# Side-chain replacements in a minibinder against a gamma-glutamylcyclotransferase family protein

Target, a gamma-glutamylcyclotransferase family protein from Alphaproteobacteria: MTHRVFVYGTLKSGFPNHHLLKGCECFGGAASVPTYKMIENGFPVILPDPQGKPLAGEIYTVDDETLARLDRLEREGSSYDRKLIDVTLQLASGERLPTKAFIYVGREERFGRAFARGPFYETVNERGELDWKAGA

Starting minibinder, 91 residues: GAEALRRAVERYLEEARSAVPGYELADLEIVDDDFAMVVFRAPSGRLFYAVAQRLGPGRYAVALVSSPKAAKALEESREDPPGAVDYDVPD

Co-folded model of the target and the binder:
Amino acid sequence: MTHRVFVYGTLKSGFPNHHLLKGCECFGGAASVPTYKMIENGFPVILPDPQGKPLAGEIYTVDDETLARLDRLEREGSSYDRKLIDVTLQLASGERLPTKAFIYVGREERFGRAFARGPFYETVNERGELDWKAGA
Amino acid sequence: GAEALRRAVERYLEEARSAVPGYELADLEIVDDDFAMVVFRAPSGRLFYAVAQRLGPGRYAVALVSSPKAAKALEESREDPPGAVDYDVPD
């Protein structure tokens, strides 16, 4: 069985955890339809927020085994929850296509206090989408 | 212990190189038998910060973090962060 996963952090191309997606088909760049706030609590954490921004990221097609490895990486059920969301693919043609993909969202029980404190990650790309960049 | 932490970091680096050739270990500081602070260098020269952590007997994890300050915070808390790749490495 195959799934689409939207990645916005350490799994993105050019980041070292990307190796977990080796061999997976890349659907291309995309943006989340839901909006989020983001903090860097040692790593990128997002929570849904209507006052937030869309996320910039990438979509990959993964099988069940790869999805299980991603769940372990993200500590699904403890640190993050895997959610199905609407995303907009940005095709090379310039077309934008709606689709659905899984995303890993921080659990409020784990990160709500950190979010209450801020400060929020505010770096956006030219389209106003949050674009997480570590180490710069 | 220290040798197992080093082995976990080496396994992570080998895997990272399989996706993006040219990653290298720029620094490794063994803090104690359960924790190490790590810096990787991308082919572009960009630095990536990480921690390596013993999660239990024979279980180790390597996690990317946003900065050296974030690595220090994890050293203090010893929490198991998301975004960590797990390894079975003999103690």

The site on the target combined a helical patch around P16, N17 and H19, a loop carrying G42 and F43, and the stretch from L73 to R75. The binder's first helix and central strands covered the helical patch, while its residues 79–86 ran past F43, L73 and R75. All structures and binding effects described here were computed, not measured.

## Round 1: S18D

S18, in the binder's first helix, hydrogen-bonded to target K22 through its backbone. With aspartate there, the design was predicted to bind more tightly and became the running best. D18 lay against K22 and formed a salt bridge with it, and this pairing of opposite charges probably explained the gain.

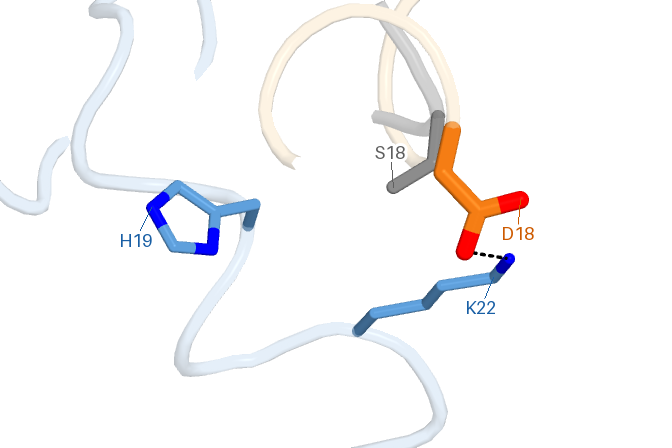
S18D near target H19 and K22, with the old side chain in gray, the new one in orange and target residues in blue. Dashes in these pictures mark polar contacts in a single prediction; the text follows the consensus of the predictions, so the two can differ.

## Round 2: M37Y

M37, on the binder's second strand, had no persistent contact with the target. Predicted affinity rose sharply with tyrosine, and the replacement was carried forward.

Y37 made no lasting contact either. Elsewhere, binder Y12 gained contact with target H19, binder A19 with target K22, and binder R46 with the target's K133 backbone, while binder A16 left target P16. Tyrosine may have acted indirectly by settling the binder's fold, but the contacts did not establish a cause.

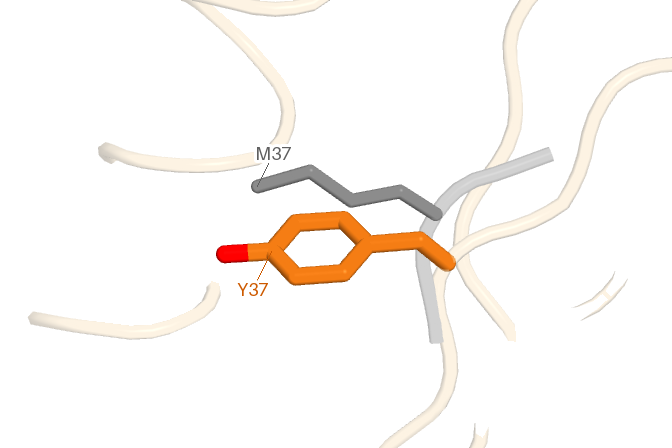
M37Y, with no target residue near enough to be drawn.

## Round 3: P81V

Binder loop residue P81 rested against target F43. Valine improved the modelled interface and joined D18 and Y37 in the running best.

V81 kept the F43 contact, and hydrogen bonds appeared between the binder's D80 backbone and target R110, and between binder R46 and the target's A134 backbone. A compact, branched side chain may have preserved the hydrophobic fit while freeing the loop from proline's constraint.

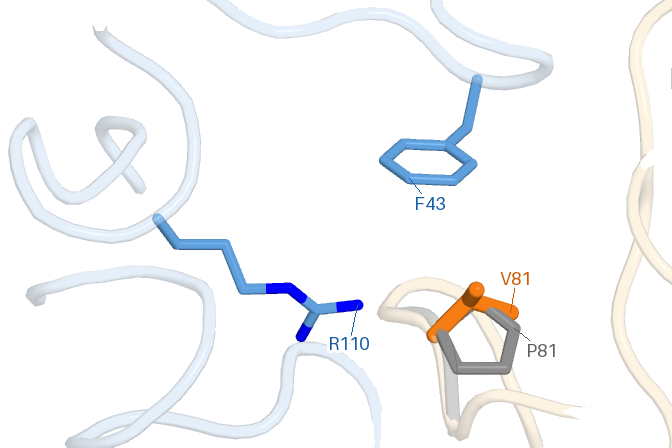
P81V beside target F43 and R110.

## Round 4: D86N

D86, on the binder's fifth strand, formed a salt bridge with target R75. The asparagine variant was predicted to bind more weakly and was set aside. N86 still hydrogen-bonded to R75, suggesting that a neutral group of similar shape could not make up for the missing charge.

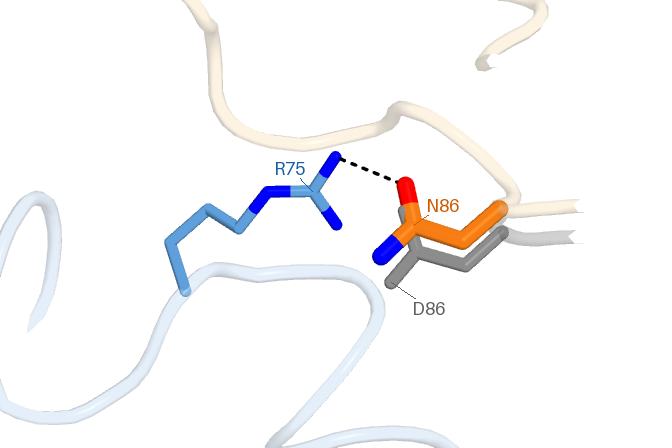
D86N beside target R75.

## Round 5: D86Q

The same binder aspartate, paired with target R75, was next replaced by glutamine. Predicted affinity fell steeply, so D86 stayed. Q86 merely lay against R75, and binder R46 lost its hydrogen bond to the target's K133 backbone. Both amides removed the charge, but the longer one apparently could not keep a hydrogen bond to R75 either.

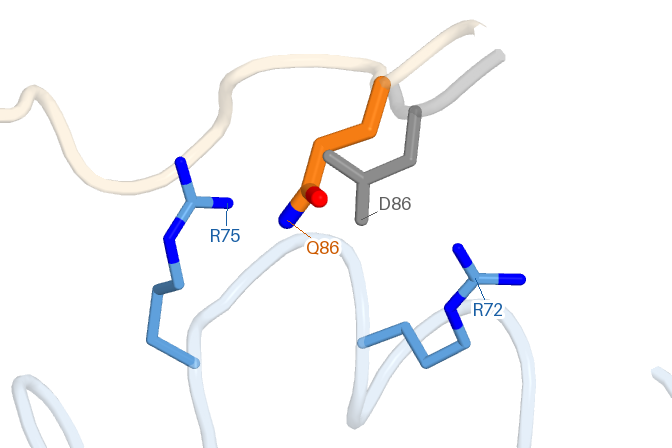
D86Q with target R72 and R75.

## Round 6: G83M

The backbone of binder loop residue G83 hydrogen-bonded to target N17, L73 and E74. With methionine, the modelled interface deteriorated markedly, and glycine was retained.

M83 touched target T10, F43, P44, E74 and Y80, but the hydrogen bond to E74 disappeared, as did the packing of binder D80 against target R75. Despite the added contacts, a side chain here probably crowded a closely fitted loop.

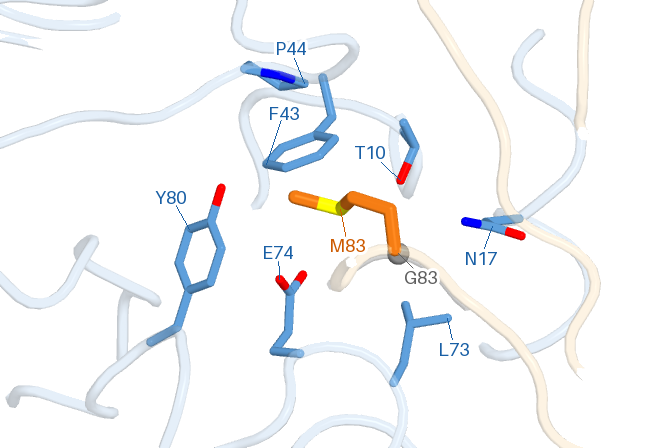
G83M among target T10, N17, F43, P44, L73, E74 and Y80.

## Round 7: D80W

Binder loop residue D80 lay against target R75 in a salt bridge, and its backbone bonded to target R110. Tryptophan was expected to reduce affinity greatly and was not adopted. No reliable bound arrangement emerged. Exchanging a small acid for a bulky, neutral ring presumably sacrificed the charge pairing with R75.

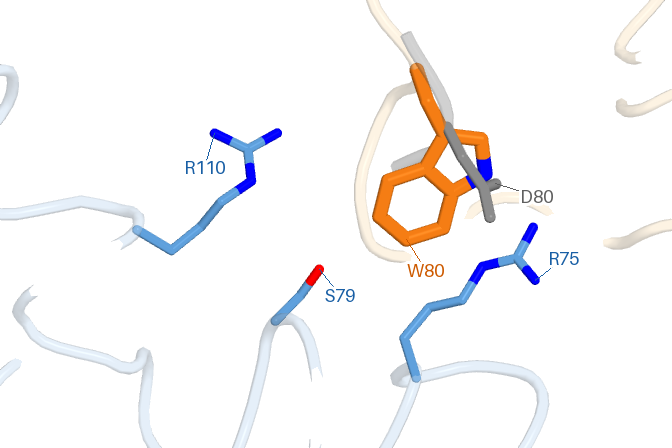
D80W with target R75, S79 and R110.

## Round 8: A84P

A84, on the binder's fifth strand, used its backbone to pair with the backbone of target L73 and to bond to target R75. The proline variant was predicted to bind far more weakly and was dropped. Its position on the target was uncertain. The close backbone pairing may have been easy to disturb, and proline both restricts the chain and lacks an amide hydrogen.

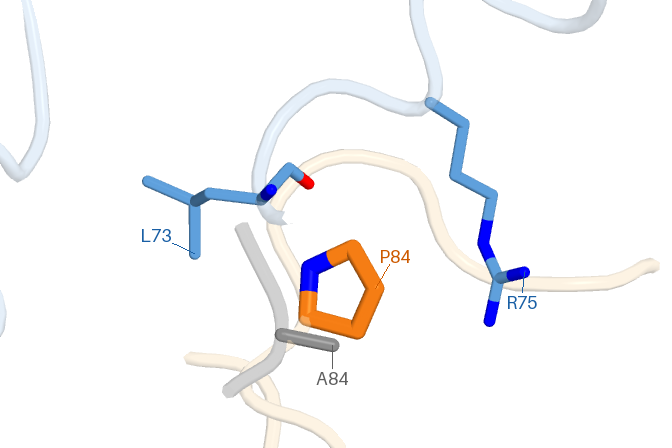
A84P beside target L73 and R75.

## Round 9: S66P

Binder loop residue S66 touched target E40 and G42 and shared backbone hydrogen bonds with target G42 and G135. Proline caused a large fall in predicted affinity, leaving the running best unchanged. P66 still touched E40 and G42, but both backbone bonds were gone. Its ring, which cannot donate a hydrogen bond and limits backbone geometry, was the likely cause.

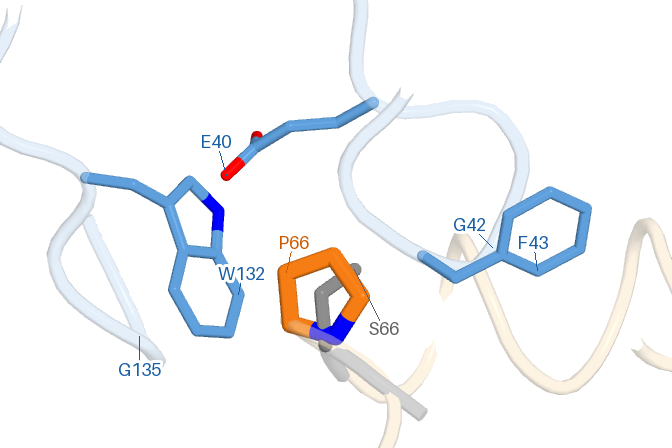
S66P with target E40, G42, F43, W132 and G135.

## Round 10: A84D

Binder A84, whose backbone held target L73 and R75, was replaced by aspartate. The modelled interface deteriorated severely, and alanine was kept. The complex could not be modelled with confidence, even though a positive partner, R75, lay nearby. Together with A84P, this suggested that the backbone pairing was best served by a small, neutral, unconstrained residue.

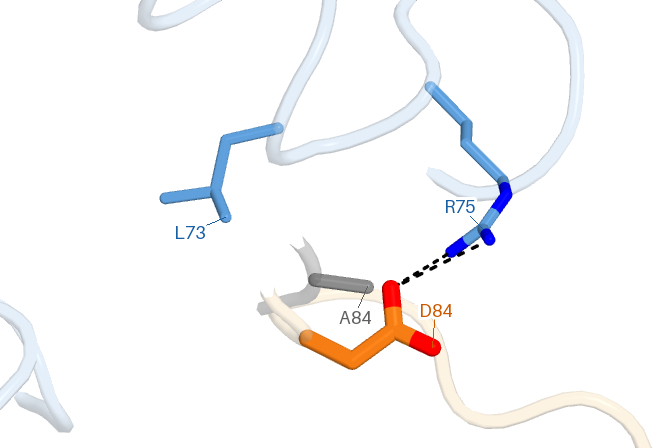
A84D beside target L73 and R75.

## Round 11: G83E

Glutamate took the place of binder G83, with its backbone bonds to target N17, L73 and E74. This replacement was expected to reduce affinity substantially and was not kept.

E83 hydrogen-bonded to target T10 and touched F43, but lost the bonds to N17 and E74 and brought its negative charge close to E74. Since neutral methionine had also fared badly, crowding was probably the shared problem, with repulsion an added cost.

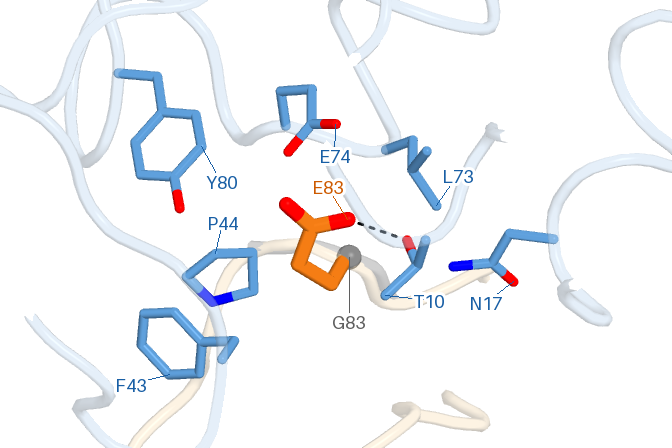
G83E among target T10, N17, F43, P44, L73, E74 and Y80.

## Round 12: R46Y

R46, on the binder's third strand, lay against target F15 and hydrogen-bonded to the backbone of target K133 and A134. With tyrosine, predicted affinity dropped sharply, so arginine remained.

Y46 instead touched target A134 and G135, bonding to the backbone of the latter. The binder's first helix also changed contacts, with Y12 and A19 both leaving target H19. Arginine's length and multiple hydrogen-bond donors seemed better suited to bridging F15 and the target's C-terminal backbone.

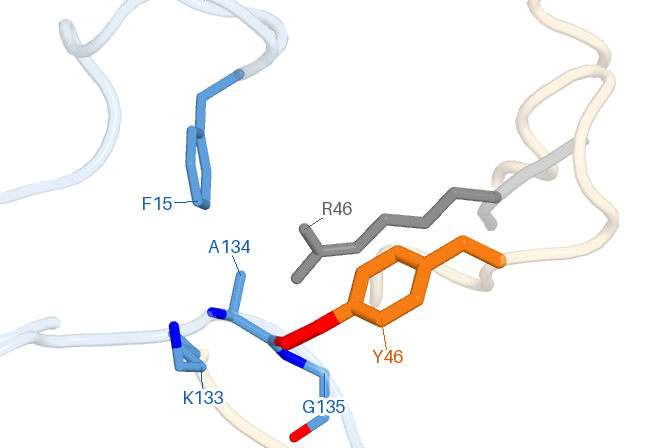
R46Y with target F15, K133, A134 and G135.

## Round 13: V81Y

Binder V81, in contact with target F43, was changed to tyrosine. The design was predicted to bind much more weakly and was discarded.

Y81 touched target G42 and F43 and hydrogen-bonded to their backbones. However, the binder's G83 lost its bond to target E74, and its A84 no longer paired with target L73. Accommodating the large ring probably pulled these neighbours out of position.

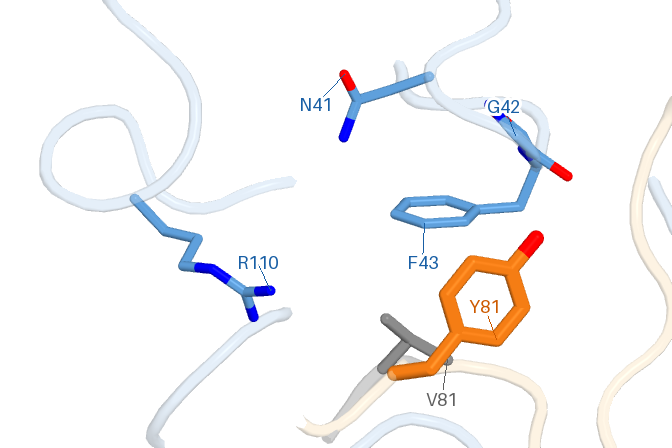
V81Y with target N41, G42, F43 and R110.

## Round 14: F48L

F48, on the binder's third strand, sat against target F15 and P16. Leucine brought a large fall in predicted affinity and was not carried forward. The variant had no dependable placement on the target. Although still hydrophobic, leucine may have lacked the broad aromatic face needed to cover these two rings.

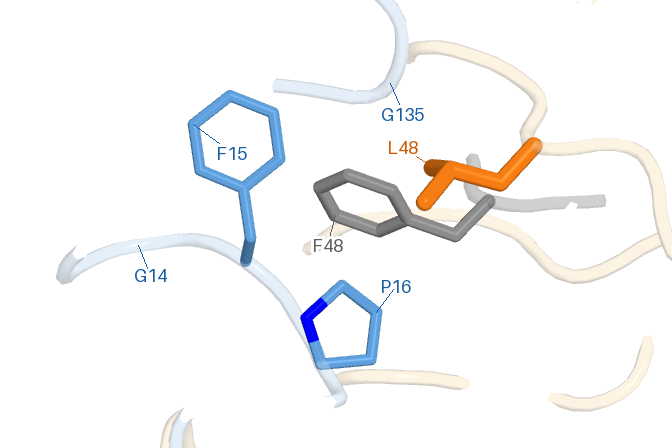
F48L with target G14, F15, P16 and G135.

## Round 15: E15F

E15, in the binder's first helix, leaned on target H19. The modelled interface deteriorated greatly with phenylalanine, and glutamate stayed. No trustworthy complex was obtained, leaving the cause unclear. A flexible, polar side chain may simply have suited the histidine's surroundings better than a rigid, nonpolar ring.

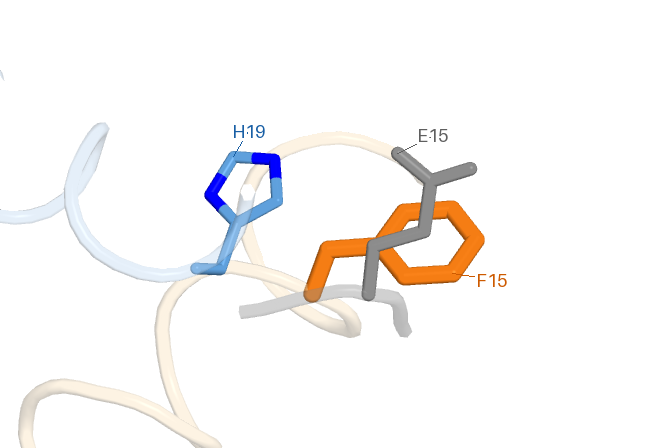
E15F beside target H19.

## Round 16: L64A

L64, on the binder's fourth strand, contacted target T10, P16 and N17. Alanine was expected to reduce affinity and was not adopted. A64 still reached T10 and P16 but not N17, and binder Y12 and Y23 stopped packing against P16. Leucine's bulk thus appeared to support the surrounding cluster as well as fill its own space.

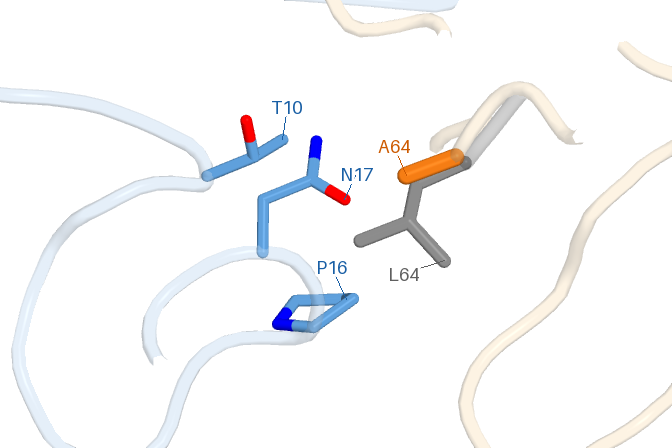
L64A with target T10, P16 and N17.

## Round 17: V81M

Methionine replaced binder V81, which rested on target F43. Predicted affinity fell, and valine was retained. M81 also touched F43, so the contacts did not explain the difference. Across proline, valine, tyrosine and methionine, the position seemed to favour a compact side chain that left the backbone unconstrained.

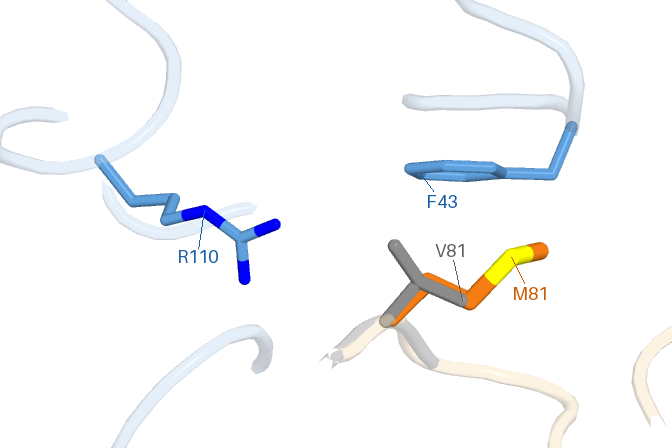
V81M beside target F43 and R110.

## The resulting design

The best design overall came from round 3 and carried S18D, M37Y and P81V. It was predicted to bind far more tightly than the starting minibinder, and its interface was modelled with confidence.

Final sequence: GAEALRRAVERYLEEARDAVPGYELADLEIVDDDFAYVVFRAPSGRLFYAVAQRLGPGRYAVALVSSPKAAKALEESREDVPGAVDYDVPD

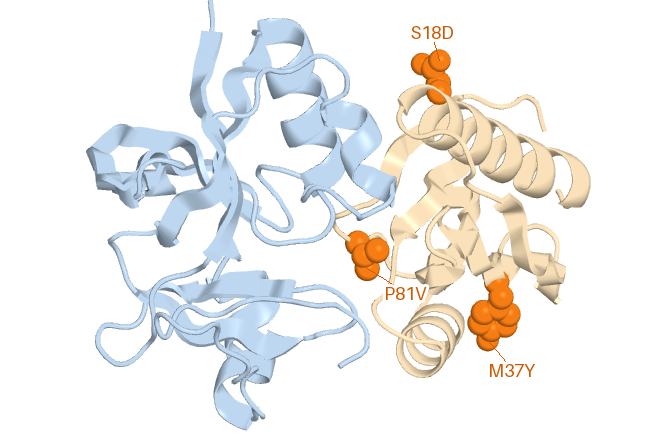
The whole final complex, with the target in pale blue, the binder in pale orange and side chains that differ from the start as orange spheres.

## What this target wants from a binder

The predictions favoured well-filled hydrophobic packing around target F15 and P16, supplied by an aromatic ring at binder position 48 and leucine at 64. Beside these, binder R46 reached the target's C-terminal backbone, and glutamate was preferred to phenylalanine at 15. Target F43 was best met by a compact valine at 81. Tyrosine at 37 gave the largest predicted gain despite making no steady contact.

Negative charge was favoured where it formed salt bridges, with binder D18 facing target K22, and binder D80 and D86 facing target R75. It was disfavoured at binder positions 83 and 84.

The models also favoured small residues wherever the binder's backbone bonded to the target's: serine at 66, glycine at 83 and alanine at 84. They argued against proline at 66 or 84, long side chains at 81 or 83, and removing the acids that faced R75. Extra side-chain contacts did not raise predicted affinity when they came at the expense of these backbone hydrogen bonds.